# Reshaping a minibinder for a cytochrome b5 domain protein

The target is a cytochrome b5 heme-binding domain-containing protein from Eurotiales.

Target sequence: MYSKKNKAVLPYISPDQVSKRNGVDNSEIWLVIDDIVYDCTSFLSGHPGGEAVLRRFAGFDCSWQYHAIHGERRKVFANKSLEKLRVGWTEGVSNPYSKPECNPYSKPEWVE

Starting minibinder: SLESLPAEELMARIAEALEAGDAERIMELKRVLLSQGLPVESFHIRAKLEDGYWEVKLFREDKEPSEDSPPLMALIQDAETGDIVAFRKGNQ

In silico complex, binder last:
């Protein structure tokens, strides 16, 4: 896994250290995806999904949301952009939203 | 007014309108989204509610969905709180 290779290179950051970079009182904005910590402070204005979503997860894990919204082709591009933002690795940072437990069952409702 | 809302807020209101069965509201939301510069003249909506989350996607009508033709927009929303937890434009 790429995150295990990153652990070998990047410094460890505790969940407490991550939680302090939550955008409050002009703090940095750090996010966690797959146990990698990203400093997204300078990325807010360039994020295609908008600044508000990034601020919602500042100081938190957002791994399942990241994987759910990006397709495999999109992840390759997104991962390149994220690579420059890495500041460390972590374990145990909470995600404020419970991950869906099963594969989505589609109940499409079409609007004509 | 709806015209002043960002696209992710318009998408969240699609889920509300679908739950209410408000076809007139759906038509209005589609018109506003189209006016914001989507590269299509029309689109269709696919939405599902599962495990407490709405997933809403907009698809162009002139092509079949594929990895090379992703949704125009996609949103994931907490169905209880209304919180938008993920949003993506297909052209970005």

Every structure here is computed rather than measured, as is every verdict on whether a swap strengthens, weakens or preserves binding.

## Step 1: I26N

Set against the starting design, the I26N variant is predicted to bind far more weakly. I26 sits in the binder's second helix and has no steady contact with the target, yet with asparagine there, the binder cannot be placed on the target with confidence. The likely problem is internal: a polar amide is a poor substitute for a hydrophobic side chain that may help hold the fold together. The starting sequence remains the working design.

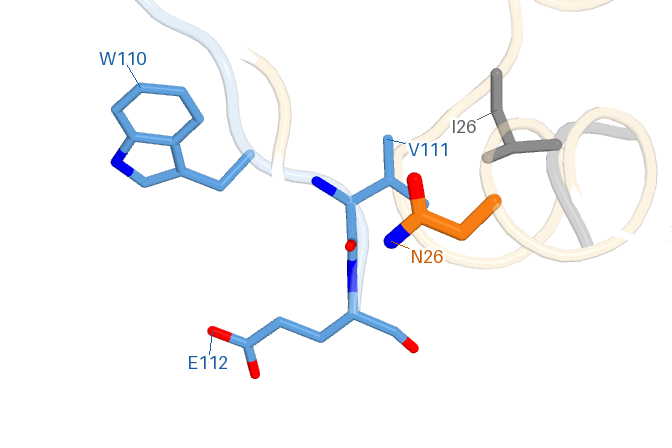
I26N laid onto the earlier pose near target W110, V111 and E112, with the old side chain in gray, the new one in orange and target residues in blue. Throughout, dashed lines are the polar contacts of just the one model drawn; the description keeps to bonds found in a majority of the models.

## Step 2: L18R and A47F

Should the binder carry L18R and A47F, its affinity is expected to fall sharply. Beforehand, L18 in the first helix makes no lasting target contact, and A47 in the first strand only grazes target P108 and E109. Afterward, no reliable complex emerges. The new charge could disturb the helix's packing, or the large ring could crowd the strand, but this step cannot separate the two. Both are dropped.

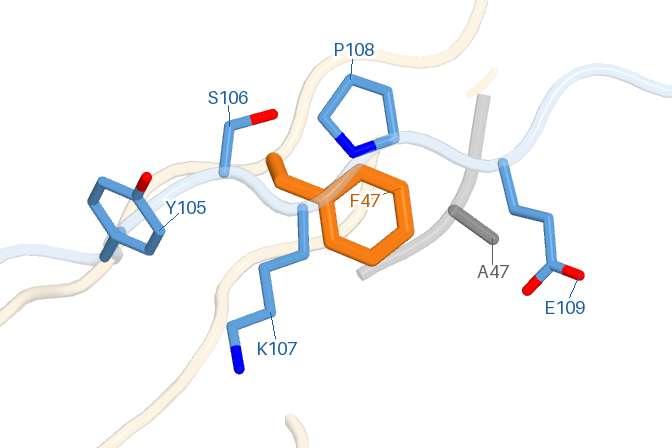
A47F overlaid on the earlier pose, beside target residues Y105 through E109.

## Step 3: K30T

The predicted outcome for K30T, compared with the working design, is a large loss of binding. K30, in the binder's second helix, has no steady partner on the target, so the contacts do not explain why the variant lacks a convincing binding mode. Threonine branches close to the backbone and tends to suit helices poorly, which may contribute. Lysine stays.

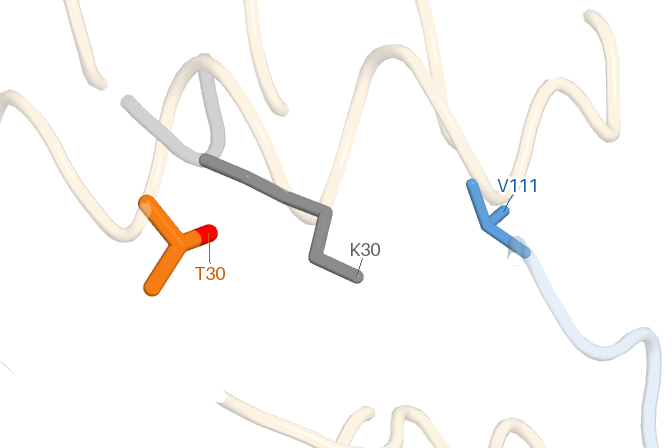
K30T superimposed on the earlier pose, near target V111.

## Step 4: K30M and Q92R

Modelled binding after K30M and Q92R: greatly reduced. Q92, the binder's last residue, rests against target P48 and hydrogen bonds through its backbone to target R74. With both swaps, the binder's placement becomes uncertain.

An arginine at position 92 might be repelled by target R74. Alternatively, binder K30 may matter for more than helix stability, since methionine is comfortable in helices. Neither swap can be singled out, and neither is kept.

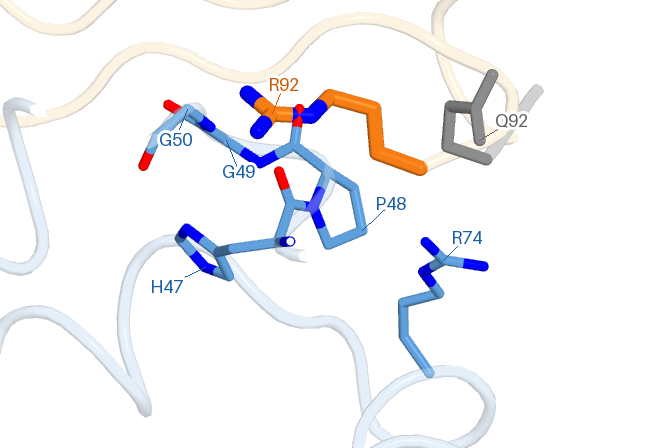
Q92R laid onto the earlier pose, with target P48, G49 and R74 among its neighbors.

## Step 5: D83Y

D83Y produces much looser predicted binding than the working design. From a binder loop, D83 forms a salt bridge with target R56, hydrogen bonds to target Y97 and lies against both. Tyrosine removes the negative charge and adds a bulky ring, and the variant has no dependable pose. A small acid appears well matched to this arginine and tyrosine pair, so D83 stays.

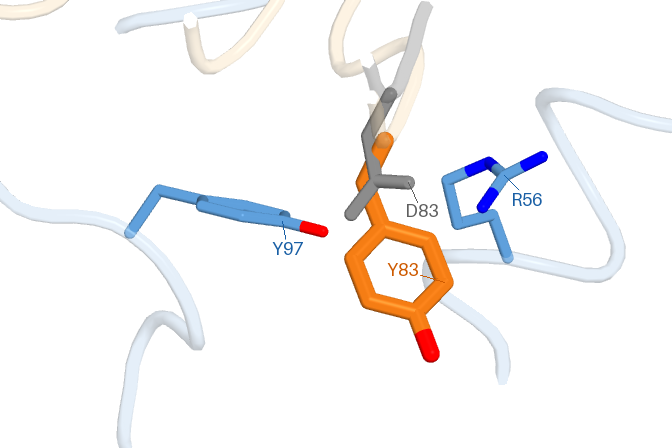
D83Y beside target R56 and Y97.

## Step 6: L18Y

The L18Y variant is set against the working design, and its computed binding is indistinguishable. Where leucine had no steady contact, tyrosine reaches from the first helix to V111 and E112 at the target's C-terminal end. Elsewhere, binder A47 gains a backbone hydrogen bond with target V111, while binder K48 and D51 meet target W110 and E101, respectively. Extra contacts do not necessarily make a better design, and the swap is set aside.

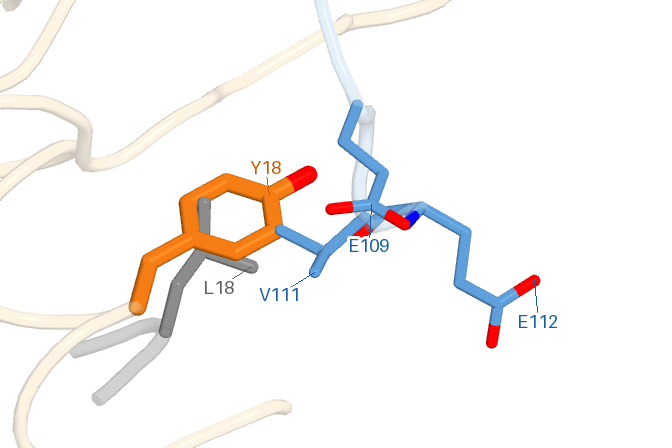
L18Y with target E109, V111 and E112.

## Step 7: V85L

With V85L, the binder's affinity is predicted to rise. In the fourth strand, valine sits against target F57, Q65 and Y97. Leucine keeps the aromatic partners and gives up Q65, and its longer reach may fit those rings more snugly.

The changes extend further: binder A47 gains a backbone hydrogen bond with target E109, and binder D83 stops leaning on target Y97 while still hydrogen bonding to it. V85L joins the working design.

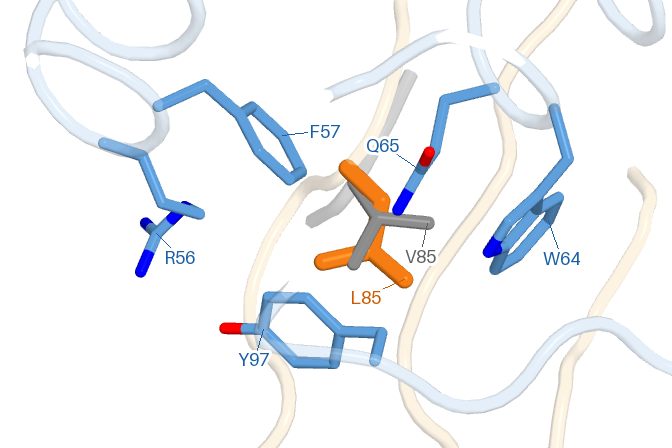
V85L among target R56, F57, W64, Q65 and Y97.

## Step 8: H44R

Against the updated working design, the predicted outcome for H44R is a wash. Histidine in the first strand only brushes target V111 and E112, whereas arginine lies against target W110. Binder I45 shifts its backbone hydrogen bond from target E112 to V111, and binder L18 trades target W110 and E112 for V111. This looks like an exchange of comparable contacts along the target's tail, and the swap is not adopted here.

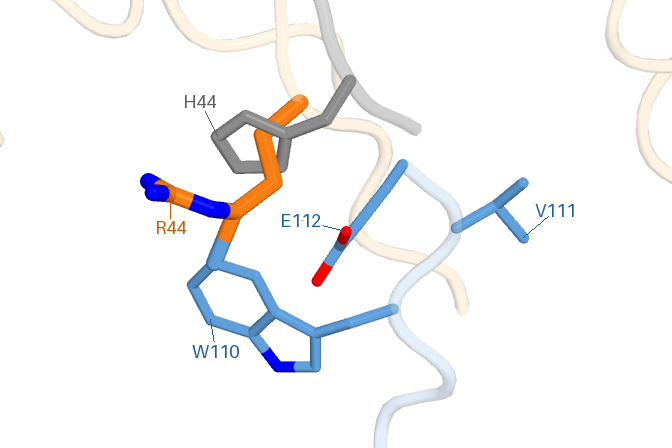
H44R next to target W110, V111 and E112.

## Step 9: H44R and K57R

Predicted binding after H44R and K57R: essentially unchanged. This time R44 only skims target E112. In the second strand, R57 makes glancing contact with target A68, where lysine had no steady partner. Binder A74 picks up target I69, but binder L18 and I45 lose their hold on target E112. The gains and losses plausibly cancel, and the working design stays as it is.

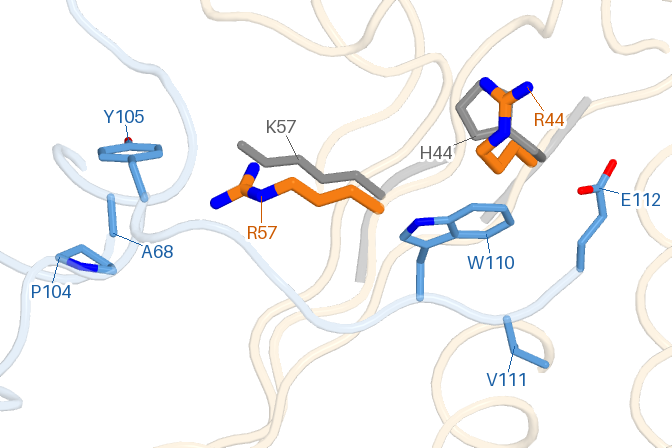
H44R and K57R, with target residues including A68, W110 and E112.

## Step 10: K57R

K57R alone gives modelled binding equivalent to the working design's. Unlike lysine, the arginine hydrogen bonds to the backbone of target A68. Binder E67 also forms a salt bridge with target R73, and binder A74 meets target I69. Among the losses are the backbone bond from binder A47 to target E109 and the contact between binder R88 and target R74. The new bonds seem to come at a price elsewhere, and K57 is retained.

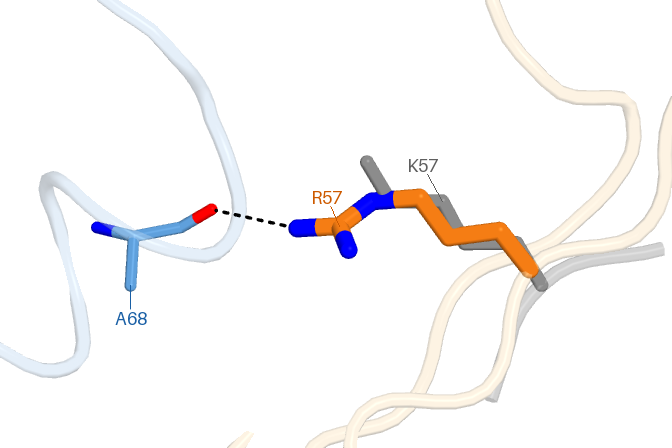
K57R near target A68.

## Step 11: D83Y in the V85L background

Set against the working design, this D83Y variant is predicted to be far inferior in binding. D83 no longer rests on target Y97, but it still supplies the hydrogen bond to that residue and the salt bridge to target R56. Tyrosine again leaves the complex unresolved. The same result in both backgrounds suggests that these polar links, or the compact size of aspartate, are what count. The swap is dropped.

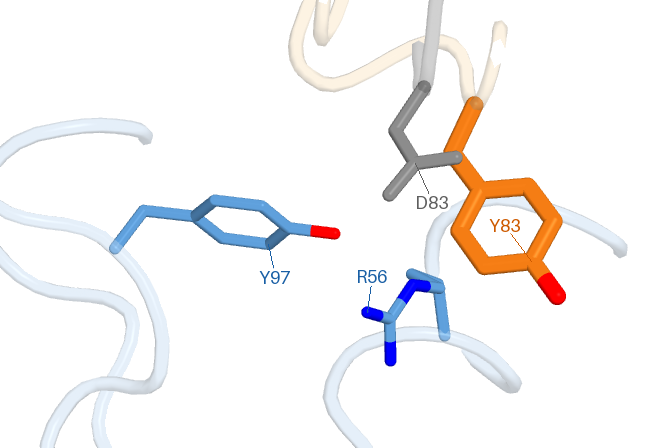
D83Y alongside target R56 and Y97.

## Step 12: H44R and E61K

Should the binder carry H44R and E61K, its affinity is expected to rise. R44 settles against target W110 and E112, replacing histidine's faint contacts. Loop residue E61 had no steady target contact, but K61 forms a salt bridge with target E112. Binder R46 and F59 also close in on target W110, while binder I45 moves its backbone bond from target E112 to V111 and binder L18 releases target W110 and E112.

Since H44R alone was neutral in this background, the gain appears to need E61K, which offers a positive charge to the target's acidic end. Whether E61K would suffice alone is untested. Both swaps enter the working design.

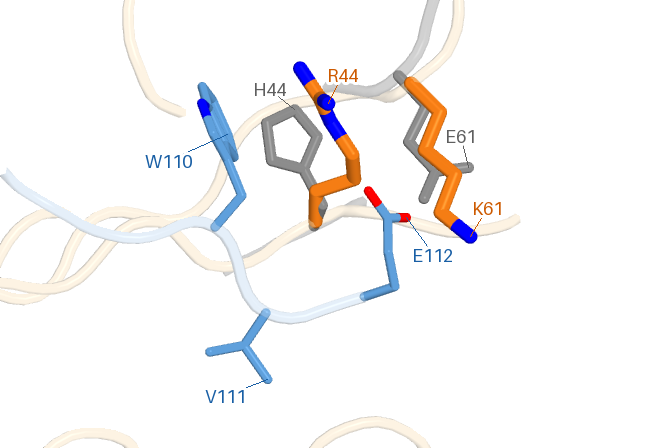
H44R and E61K around target W110, V111 and E112.

## Step 13: R88H

With the new working design as the reference, R88H brings neither gain nor loss in predicted binding. In the fourth strand, R88 hydrogen bonds to the backbone of target I69 and touches target H70. Histidine instead lies against target R74, and binder E67 loses contact with target R73. Removing a positive charge near those target arginines might compensate for the missing hydrogen bond. R88 stays.

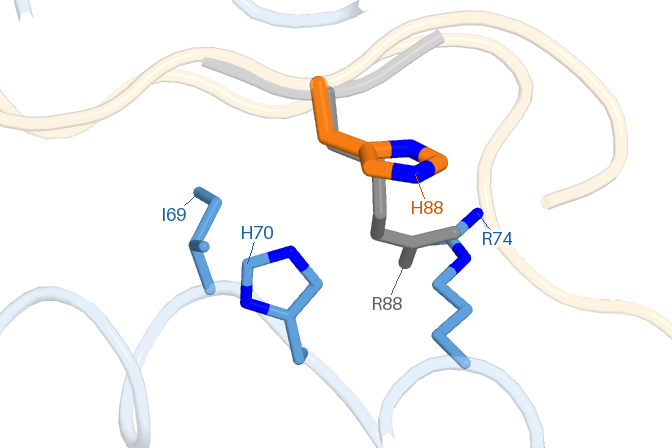
R88H with target I69, H70 and R74.

## Step 14: I26V

Computed binding after I26V: about the same. Isoleucine now lightly touches target V111, and the shorter valine gives that up at no evident cost. The contrast with asparagine in step 1, although in a different background, suggests that this helix position needs hydrophobic character more than it needs to reach the target. The working design keeps I26.

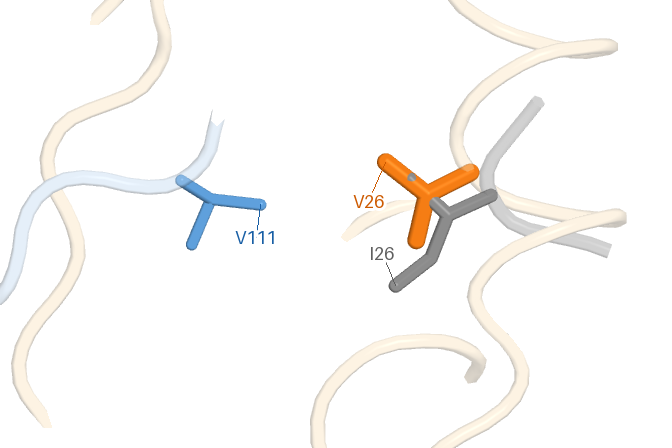
I26V near target V111.

## Step 15: A47I

Compared with the working design, A47I produces tighter predicted binding. Alanine in the first strand already shares a backbone hydrogen bond with target E109. Isoleucine preserves it and also nestles against that residue, while the backbone of binder L49 gains a hydrogen bond to target S106. Beta-branched side chains favor strands, so isoleucine may steady the pairing between the chains as well as add contact surface. A47I is carried forward.

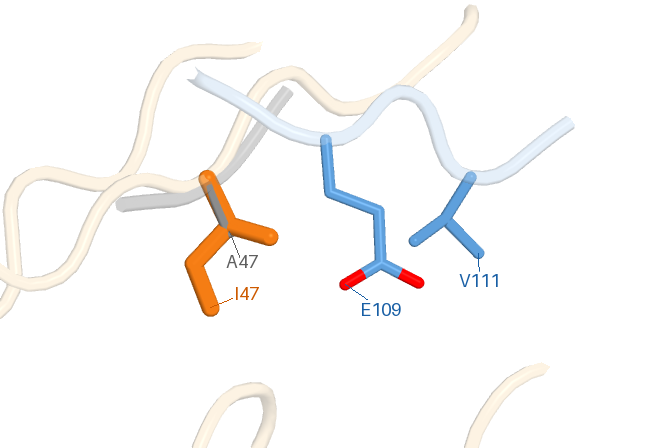
A47I beside target E109 and V111.

## Step 16: F87L

When the F87L variant is set against the working design, its modelled binding is far weaker. F87, in the fourth strand, lies on target G49, whereas leucine only grazes target G49 and V53. Glycine leaves its backbone exposed, and a broad, flat ring probably covers that surface better than a branched side chain can.

Other contacts slip too: binder I47 stops pressing on target E109, binder E50 loses its hydrogen bond to target N103, and binder K61 loses its salt bridge with target E112. F87 is retained.

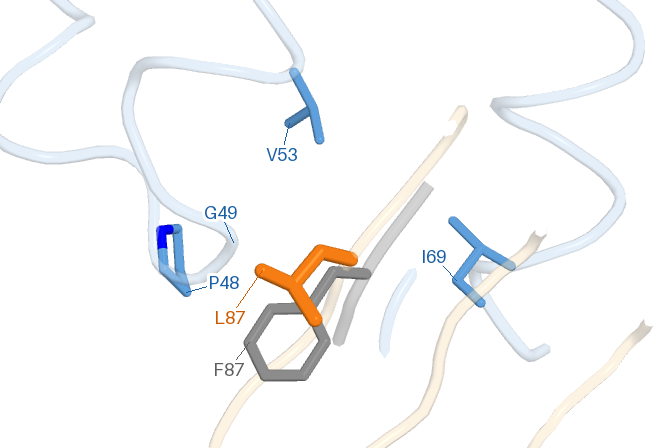
F87L among target P48, G49, V53 and I69.

## Step 17: I76Y and F87I

If the binder takes on I76Y and F87I, its affinity is predicted to drop steeply. I76 in the third strand ordinarily fits against A68 and I69 on a target helix, while binder F87 covers target G49. The double variant yields no trustworthy arrangement. Tyrosine may be too bulky against the helix, and step 16 suggests that losing the ring at 87 is costly, but neither swap is tested alone. Both are discarded.

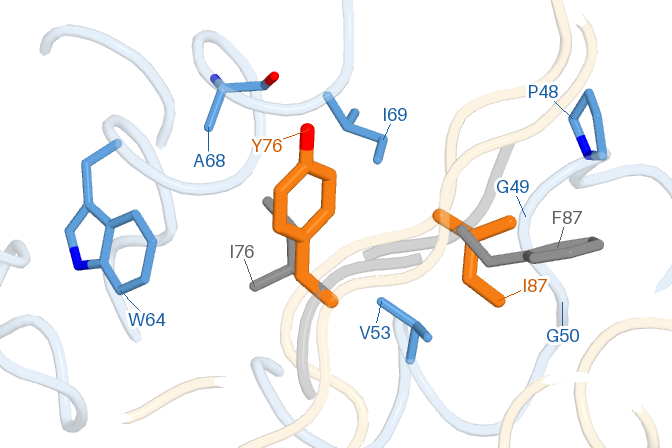
I76Y and F87I overlaid on the earlier pose, with target residues including G49, V53, A68 and I69.

## The final design

The best design overall is the one from step 15, carrying H44R, A47I, E61K and V85L. It is predicted to bind far better than the start, and its interface is modelled with confidence.

Final sequence: SLESLPAEELMARIAEALEAGDAERIMELKRVLLSQGLPVESFRIRIKLEDGYWEVKLFRKDKEPSEDSPPLMALIQDAETGDILAFRKGNQ

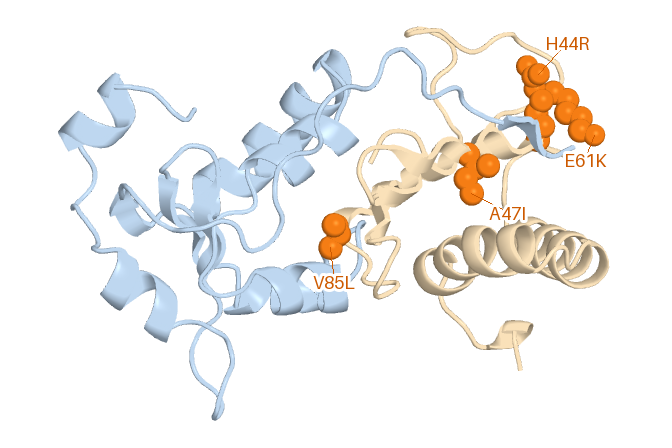
The whole final complex, with the target in pale blue, the binder in pale orange and the side chains that differ from the start as orange spheres.

## What this target wants from a binder

The predictions favor a binder whose first strand pairs with the target's tail, with backbone hydrogen bonds from binder I45 and I47 to target V111 and E109. Isoleucine is preferred over alanine at position 47. The basic pair R44 and K61 suits the end of that tail, with binder R44, R46 and F59 gathered around target W110 and binder K61 answering the charge of target E112.

Across the target's helices and nearby loops, the models favor well-fitted hydrophobic side chains: leucine at binder position 85 against target F57 and Y97, phenylalanine at 87 over target G49 and, less certainly, isoleucine at 76 against target A68 and I69. A small acid at binder position 83 complements target R56 and Y97. Binder D51 and Y53 around target P100, and binder D68 opposite target R73, appear in both the starting and final interfaces, though no swap tests them.

The predictions argue against tyrosine at binder position 83, giving up the ring at 87, making 26 polar, and probably replacing K30, which in the final model hydrogen bonds to the backbone of target E112. They offer no reward for L18Y or K57R, despite the contacts those swaps add.